# Designing a minibinder for an archaeal YbhB/YbcL protein

The target is an archaeal Raf kinase inhibitor-like protein of the YbhB/YbcL family, or possibly one domain of it.

Target sequence: MKLEAPDLADKSGFMKKEYTVDGADVSPELTWSDVPAGTKSFALWVHDPDAPDPKKPLRDWKHWIIVNIPATARKIPKGGTIGEEIPNDGGGKEYGGPSPPIGVHRYFFKLYALNVDKLAGVTKDTFMKKVEPYKIAEAEIMAKYGRK

Starting binder, 93 residues: KLTAKQLRKKVKQFLIFSKDIIAAKAKSKLAAIKKKAGGDYDAEVDALMKLMEKEAEKHAKELKEMGVSDADIKKQYSRKEFQKMIDNIRASV

Folding the sequences together gives this model.
Amino acid sequence: MKLEAPDLADKSGFMKKEYTVDGADVSPELTWSDVPAGTKSFALWVHDPDAPDPKKPLRDWKHWIIVNIPATARKIPKGGTIGEEIPNDGGGKEYGGPSPPIGVHRYFFKLYALNVDKLAGVTKDTFMKKVEPYKIAEAEIMAKYGRK
Amino acid sequence: KLTAKQLRKKVKQFLIFSKDIIAAKAKSKLAAIKKKAGGDYDAEVDALMKLMEKEAEKHAKELKEMGVSDADIKKQYSRKEFQKMIDNIRASV
Repeated sequence: MKLEAPDLADKSGFMKKEYTVDGADVSPELTWSDVPAGTKSFALWVHDPDAPDPKKPLRDWKHWIIVNIPATARKIPKGGTIGEEIPNDGGGKEYGGPSPPIGVHRYFFKLYALNVDKLAGVTKDTFMKKVEPYKIAEAEIMAKYGRK
Repeated sequence: KLTAKQLRKKVKQFLIFSKDIIAAKAKSKLAAIKKKAGGDYDAEVDALMKLMEKEAEKHAKELKEMGVSDADIKKQYSRKEFQKMIDNIRASV
């Protein structure tokens, strides 16, 4: 399975300002392909394991969490959603972009193909526990953002 | 130039992150401060407060540069807020 976000980062791998709190704070377009047979749904999360300081990380900040993406989906449009968004660390369900206070952080966009059509009762703290039993593939992209 | 909405998002995230840093610093020094205080709770709390206030100075400077008022900064890094953090650190050990 392959996940792509062709407009997310510049040539150096730094996230474009548009997708951050320093710009429009809009979700990027995501596309995926090479989906395994038996896929019944997808789950996505966007997280920063380097918060607040990559030299001394203290929390894994959840920027965006989506479950129950239809098995037929191959794209999340820019500024759009599919599936079920759940509460994240930004205080709502919507995409919240990077605002790193110290250093350069890594922002992982991770997609999971699942052999179940729906997950119930997923929270930001139970996401991996709920996903792992049904995972049949995963794909990941990473962009950097912050102060050099 | 940031909009008011963008600034509120940055300040909200910065406050969470800076308080995490302040609490982690206090927790890392707790054992040494307890040993030096020799069972004197008031001395222990005073030493933790001084450490947290010193650590907060650089975070307060950054908030001021973002345009946050001195009154709001003092509220966020008050001894009342630090006492809550101390209570949580002590309960976790």

The site consists of Trp61, on a strand, and surrounding loops bearing nonpolar residues (Val21, Ala51, Pro52, Leu58, Pro101) and charged ones (Asp22, Asp25, Arg59). The binder lays its first helix across it.

Every structure here is predicted, and every binding verdict is computed from those structures rather than measured. Each trial modifies the baseline, the best design so far.

## Trial 1: L2N and D20Y

Do L2N and D20Y improve or worsen predicted binding?

Result: They worsen it greatly, and no reliable pose emerges. The binder's Leu2, in a loop, only grazes the target, whereas its Asp20 forms a salt bridge with the target's Arg59. Tyrosine lacks that charge, making D20Y the likelier culprit.

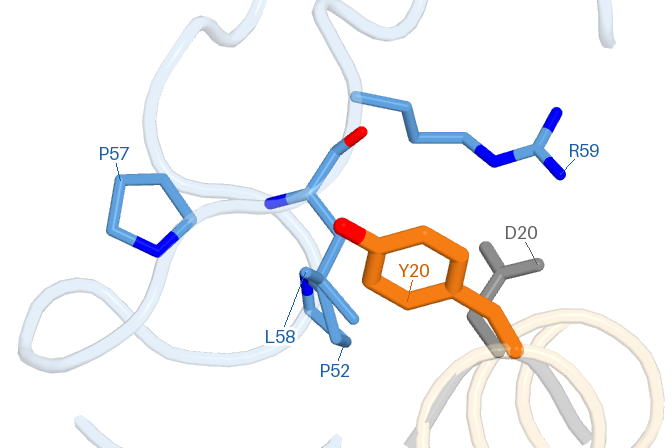
D20Y, overlaid on the earlier pose near Leu58 and Arg59, with the old side chain gray, the new one orange and target residues blue. Only one of the repeated predictions is pictured each time, with dashes for its possible hydrogen bonds; only those that persist from model to model count as bonds in the text.

## Trial 2: F17I

Is the F17I variant predicted to bind more strongly or more weakly?

Result: More weakly. The binder's Phe17 lies against the target's Ala51, Pro52, Trp61 and Pro101. Isoleucine keeps only Pro52 and Trp61, apparently underfilling this patch. A salt bridge from Glu62, on the binder's second helix, to the target's Arg147 also disappears.

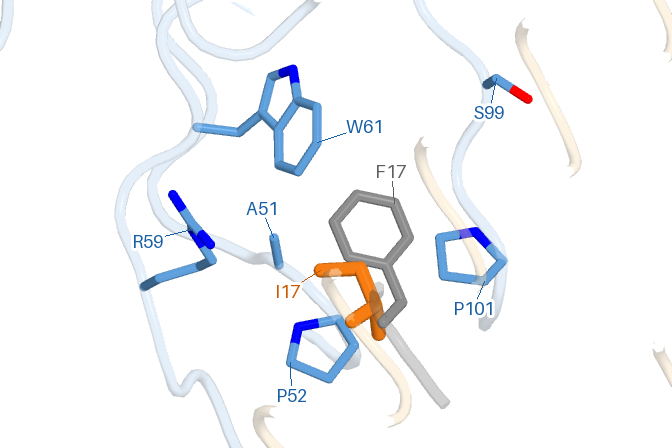
F17I beside the target's Ala51, Pro52, Trp61 and Pro101.

## Trial 3: K5R and K12H

Would K5R and K12H make a better or worse binder in the model?

Result: A better one, and both join the baseline. The binder's Lys12 hydrogen-bonds to the target's Gly90 backbone. Histidine bonds to the Asp89 backbone instead and rests its ring against Trp61 and Gly90. The new Arg5 merely brushes the target, so histidine probably contributes more, though neither mutation is tested alone.

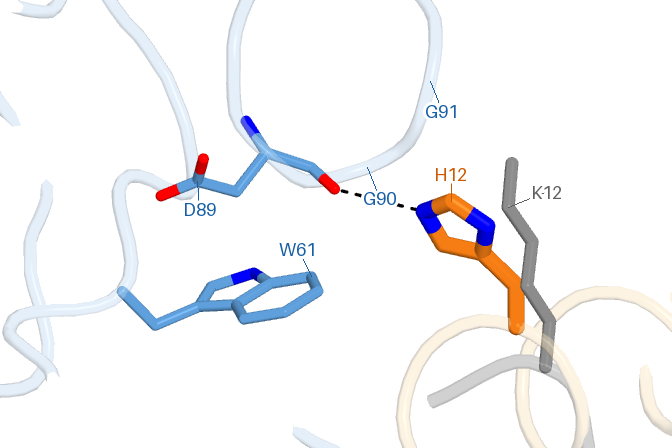
K12H beside the target's Trp61, Asp89 and Gly90.

## Trial 4: I16L and D20R

Would we regret ordering I16L with D20R?

Result: Probably; predicted binding is far worse, with no dependable pose. The binder's Ile16 sits against the target's Arg59 and Trp61, and D20R puts a positive charge where aspartate paired with Arg59. Repulsion is plausible, but altered packing could matter too.

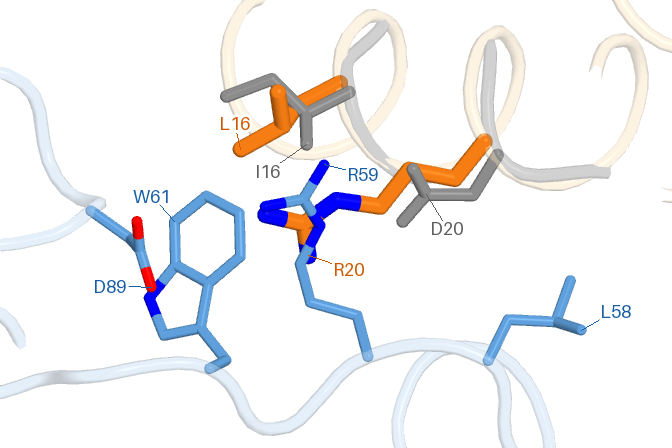
D20R and I16L, overlaid on the earlier pose near the target's Arg59 and Trp61.

## Trial 5: F17Y and D20M

Do F17Y and D20M help or hurt modelled binding?

Result: They hurt it badly, leaving the pose uncertain. Tyrosine brings a hydroxyl to the target's nonpolar patch around Pro52, and methionine cannot form a salt bridge with its Arg59. Either could be responsible.

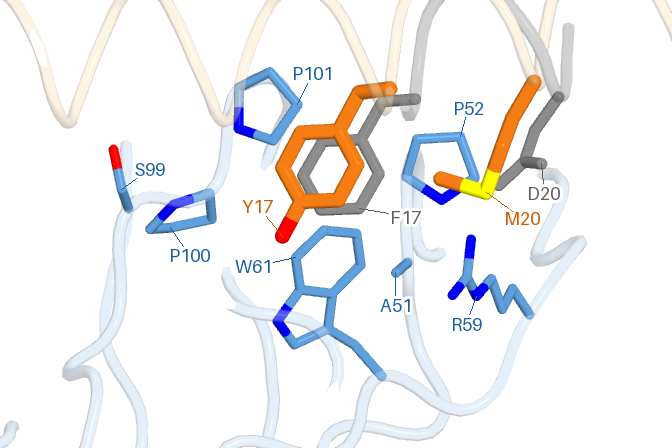
F17Y and D20M near the target's Pro52, Arg59 and Trp61.

## Trial 6: F17L

Is F17L expected to bind more or less tightly than the baseline?

Result: More tightly, so it is carried forward. Leucine keeps all of phenylalanine's target partners and also touches Arg59 in this model. Isoleucine is the same size yet lost Ala51 and Pro101, which suggests that shape matters: leucine branches farther from the backbone.

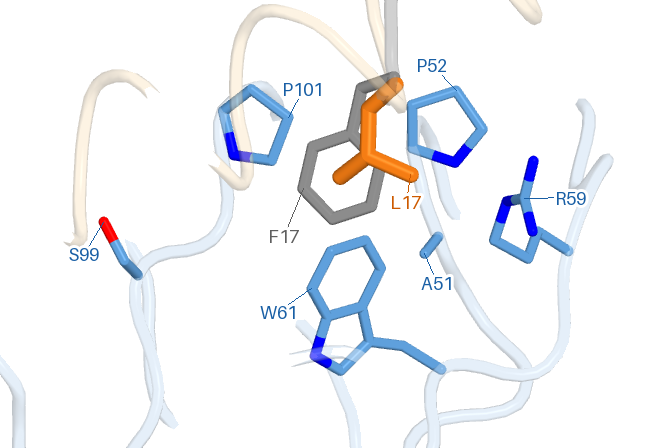
F17L among the target's Ala51, Pro52, Arg59, Trp61 and Pro101.

## Trial 7: Q13F and A24V

Do Q13F and A24V yield a better or worse predicted binder?

Result: A worse one. The binder's Gln13 rests on the target's Trp61, and phenylalanine extends to His63 and Ser99 as well. Valine, though larger than the binder's Ala24, only skims the target's Leu58. Perhaps the extra bulk seats the helix less well.

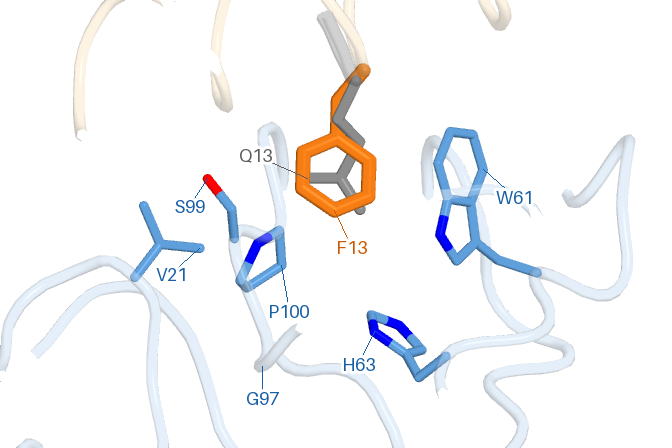
Q13F beside the target's Trp61, His63 and Ser99.

## Trial 8: K9N and D20W

Would K9N with D20W be a purchase to regret?

Result: Probably; computed binding falls steeply, and the binder has no trustworthy placement. The mutations remove the charges behind two salt bridges, from the binder's Lys9 to the target's Asp25 and from its Asp20 to the target's Arg59.

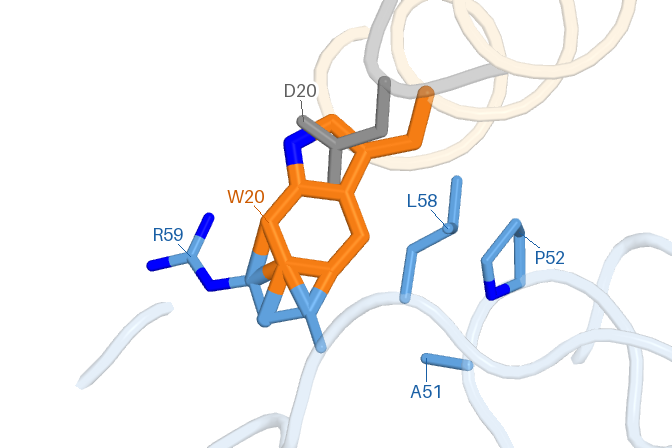
D20W near the target's Pro52, Leu58 and Arg59.

## Trial 9: K9E and F14Q

Do K9E and F14Q raise or lower predicted affinity?

Result: They lower it, and the pose shifts. The binder's Glu9 gives up lysine's contacts with the target's Val21 and Asp25 and lands near the like-charged Glu94. The binder's Lys10 also loses its bridge to the target's Asp22. Position 14 makes little contact before or after, so charge reversal seems the likelier cause.

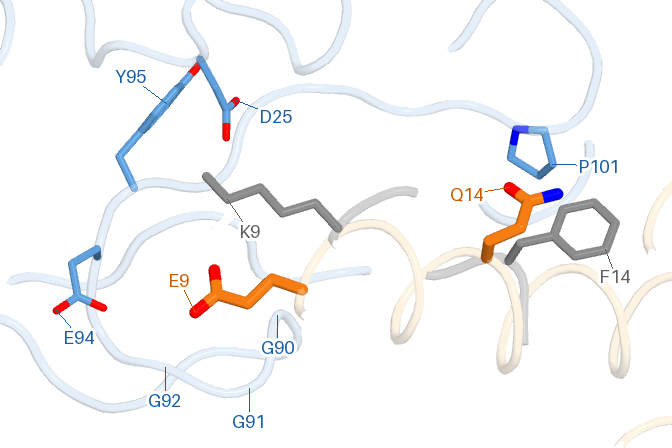
K9E and F14Q with the target's Asp25, Glu94 and Pro101.

## Trial 10: Q13W and I21L

Is the Q13W, I21L variant stronger or weaker in the prediction?

Result: Much weaker. Tryptophan spreads from the target's Trp61 to Val21, His63 and Gly97 through Ser99, but the binder's His12 loses Trp61, suggesting crowding. Leucine at position 21 keeps the target's Pro52 and trades Leu58 for Ile102.

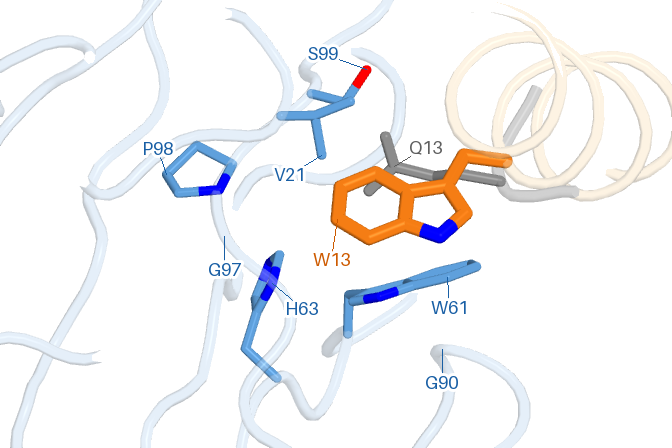
Q13W among the target's Val21, Trp61, His63 and Ser99.

## Trial 11: Q13V and D20E

Would Q13V and D20E leave us a better or worse modelled binder?

Result: A far worse one. Valine touches the target's Trp61 and Ser99, and glutamate keeps the Arg59 salt bridge but loses Leu58. The binder's His12 lets go of the target's Trp61, Asp89 and Gly90. Preserving the charge does not suffice in this pair.

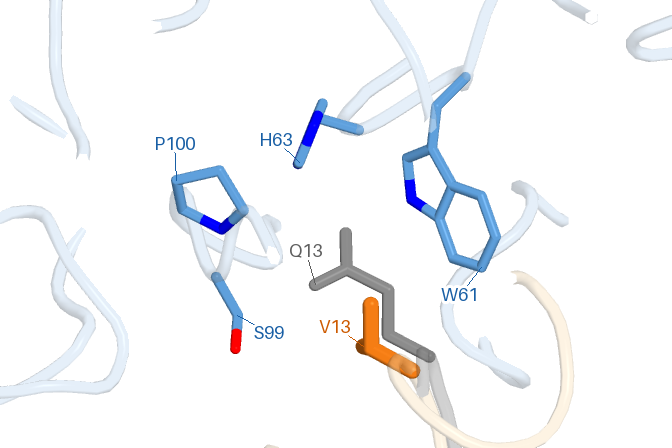
Q13V beside the target's Trp61, His63 and Ser99.

## Trial 12: Q13I and I21M

Would we be sorry to have ordered Q13I with I21M?

Result: No, predicted binding improves, and both enter the baseline. Isoleucine offers the target's Trp61 a nonpolar surface in place of glutamine's amide. Methionine keeps the target's Pro52 and exchanges Leu58 for Ile102. Leucine made that same exchange in trial 10, so the contacts alone do not explain the gain.

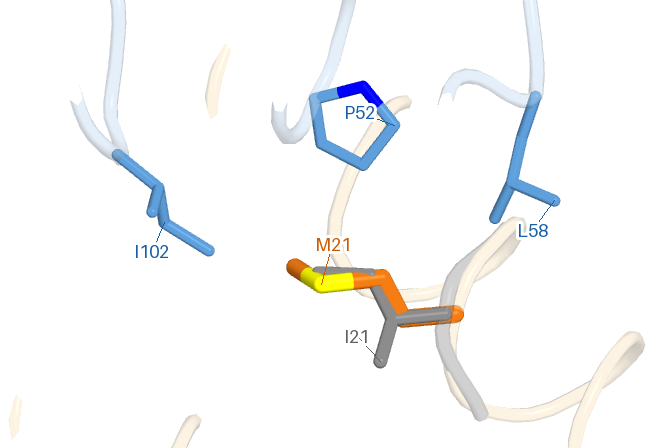
I21M beside the target's Pro52, Leu58 and Ile102.

## Trial 13: K10T and D20L

Do K10T and D20L improve or worsen computed binding?

Result: They worsen it. Short, neutral threonine gives up lysine's salt bridge to the target's Asp22 and hydrogen bond to Ser99. Leucine lies against the target's Leu58 and Arg59 but offers no charge. The binder's His12 loses its partners too.

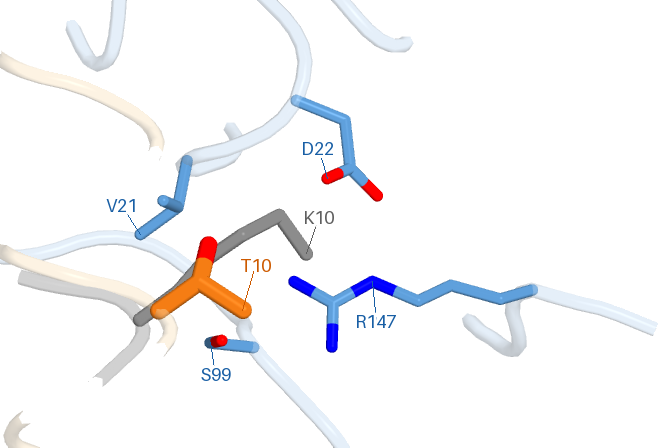
K10T near the target's Val21, Asp22 and Ser99.

## Trial 14: I13L and M21Y

Should we expect stronger or weaker binding from I13L with M21Y?

Result: Far weaker, with no convincing pose. Leucine reshapes the side chain facing the target's Trp61, and tyrosine puts a rigid ring where flexible methionine met Pro52 and Ile102. Without a pose, the cause stays open.

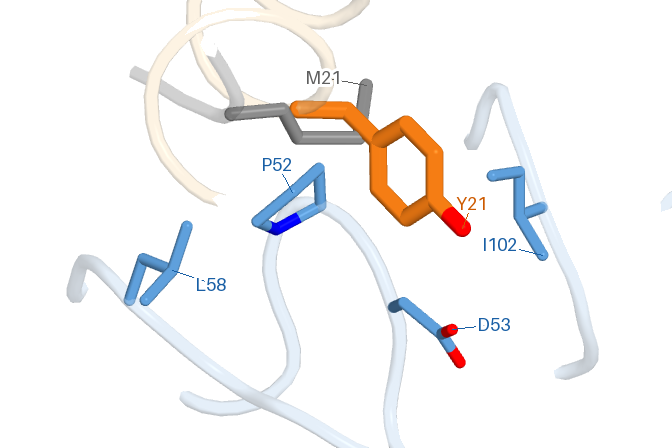
M21Y near the target's Pro52, Leu58 and Ile102.

## Trial 15: I16L

Does I16L alone make a better or worse predicted binder?

Result: A much worse one. Leucine keeps the target's Trp61 but loses Arg59. The binder's His12 also parts from the target's Trp61 and Asp89, and its Asp20 from Leu58. Isoleucine's branch near the backbone seems to support this whole stretch, so I16L may account for some of the drop in trial 4.

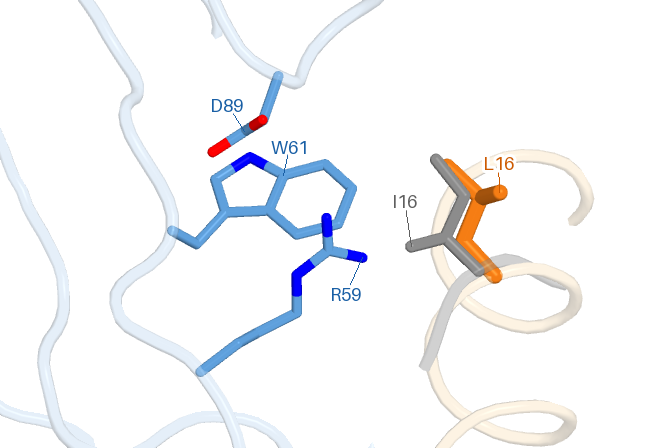
I16L beside the target's Arg59, Trp61 and Asp89.

## Trial 16: K9R and L17I

Is K9R with L17I an order we would regret?

Result: Probably; modelled binding is far poorer. Arginine keeps lysine's contacts and adds a bridge to the target's Glu94. Isoleucine, however, misses the target's Ala51 and Pro101, just as in trial 2, making it the main suspect.

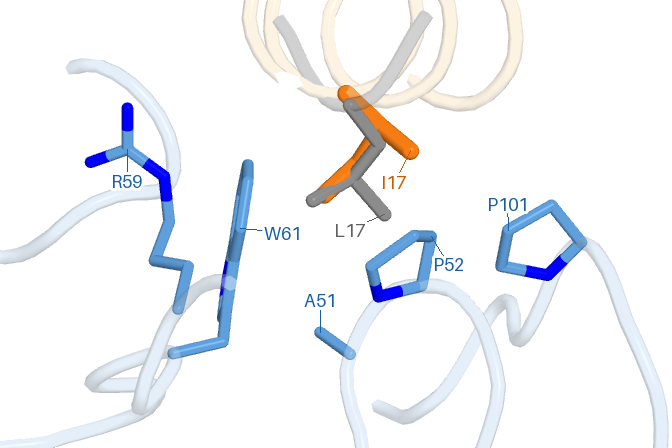
L17I beside the target's Ala51, Pro52, Trp61 and Pro101.

## Trial 17: I16L and A24L

Do I16L and A24L strengthen or weaken predicted binding?

Result: They weaken it greatly. The binder's Leu24 keeps the target's Leu58 and reaches Lys56, but its Leu16 again loses Arg59, and its His12 slips off Trp61. I16L is very costly alone, so all we learn of A24L is that it brings no rescue.

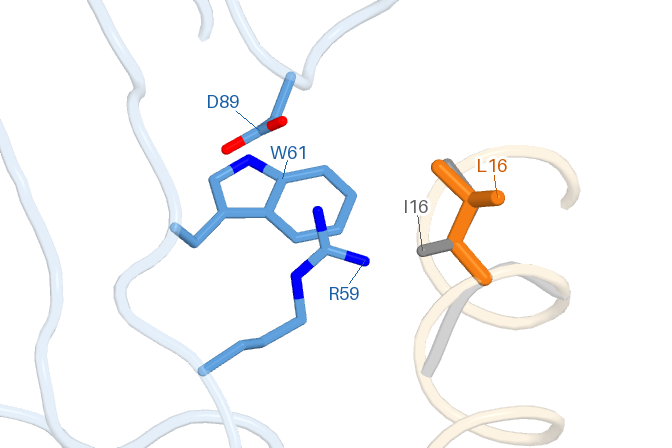
I16L near the target's Arg59, Trp61 and Asp89.

## What this target wants

The best design comes from trial 12 and carries K5R, K12H, Q13I, F17L and I21M. It is predicted to bind far better than the start, with a confidently modelled interface.

Final binder: KLTARQLRKKVHIFLILSKDMIAAKAKSKLAAIKKKAGGDYDAEVDALMKLMEKEAEKHAKELKEMGVSDADIKKQYSRKEFQKMIDNIRASV

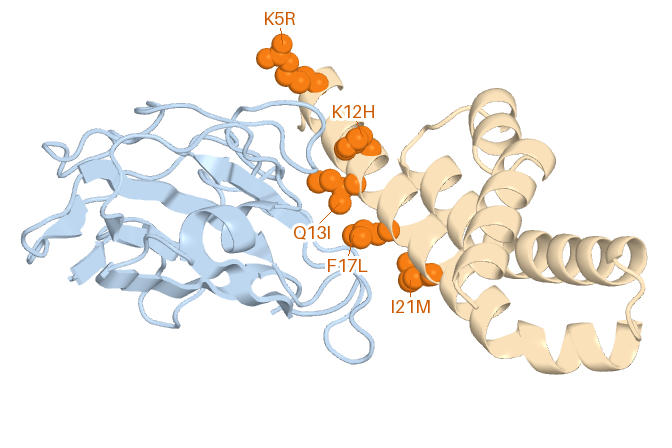
The final complex, with the target pale blue, the binder pale orange and side chains that differ from the start as orange spheres.

The predictions favor a closely fitted nonpolar core on the binder's first helix: Ile13, Ile16 and Leu17 around the target's Trp61, with Leu17 also reaching Ala51, Pro52 and Pro101. The binder's Met21 and Ala24 extend this surface to the target's Ile102 and Leu58. They also favor the binder's His12 against Trp61 and the Asp89 backbone; every variant seen to lose that ring contact fares worse.

Around the core, they favor complementary charges: the binder's Lys9 and Lys10 for the target's Asp25 and Asp22, and its Asp20 for the target's Arg59. Every variant replacing Asp20 does worse, although each carries a second mutation.

The clearest things to avoid are leucine at position 16 and isoleucine at 17. Paired mutations also argue against aromatic rings at 13 and a negative charge at 9. In these models, fit appears to matter more than reaching additional target residues.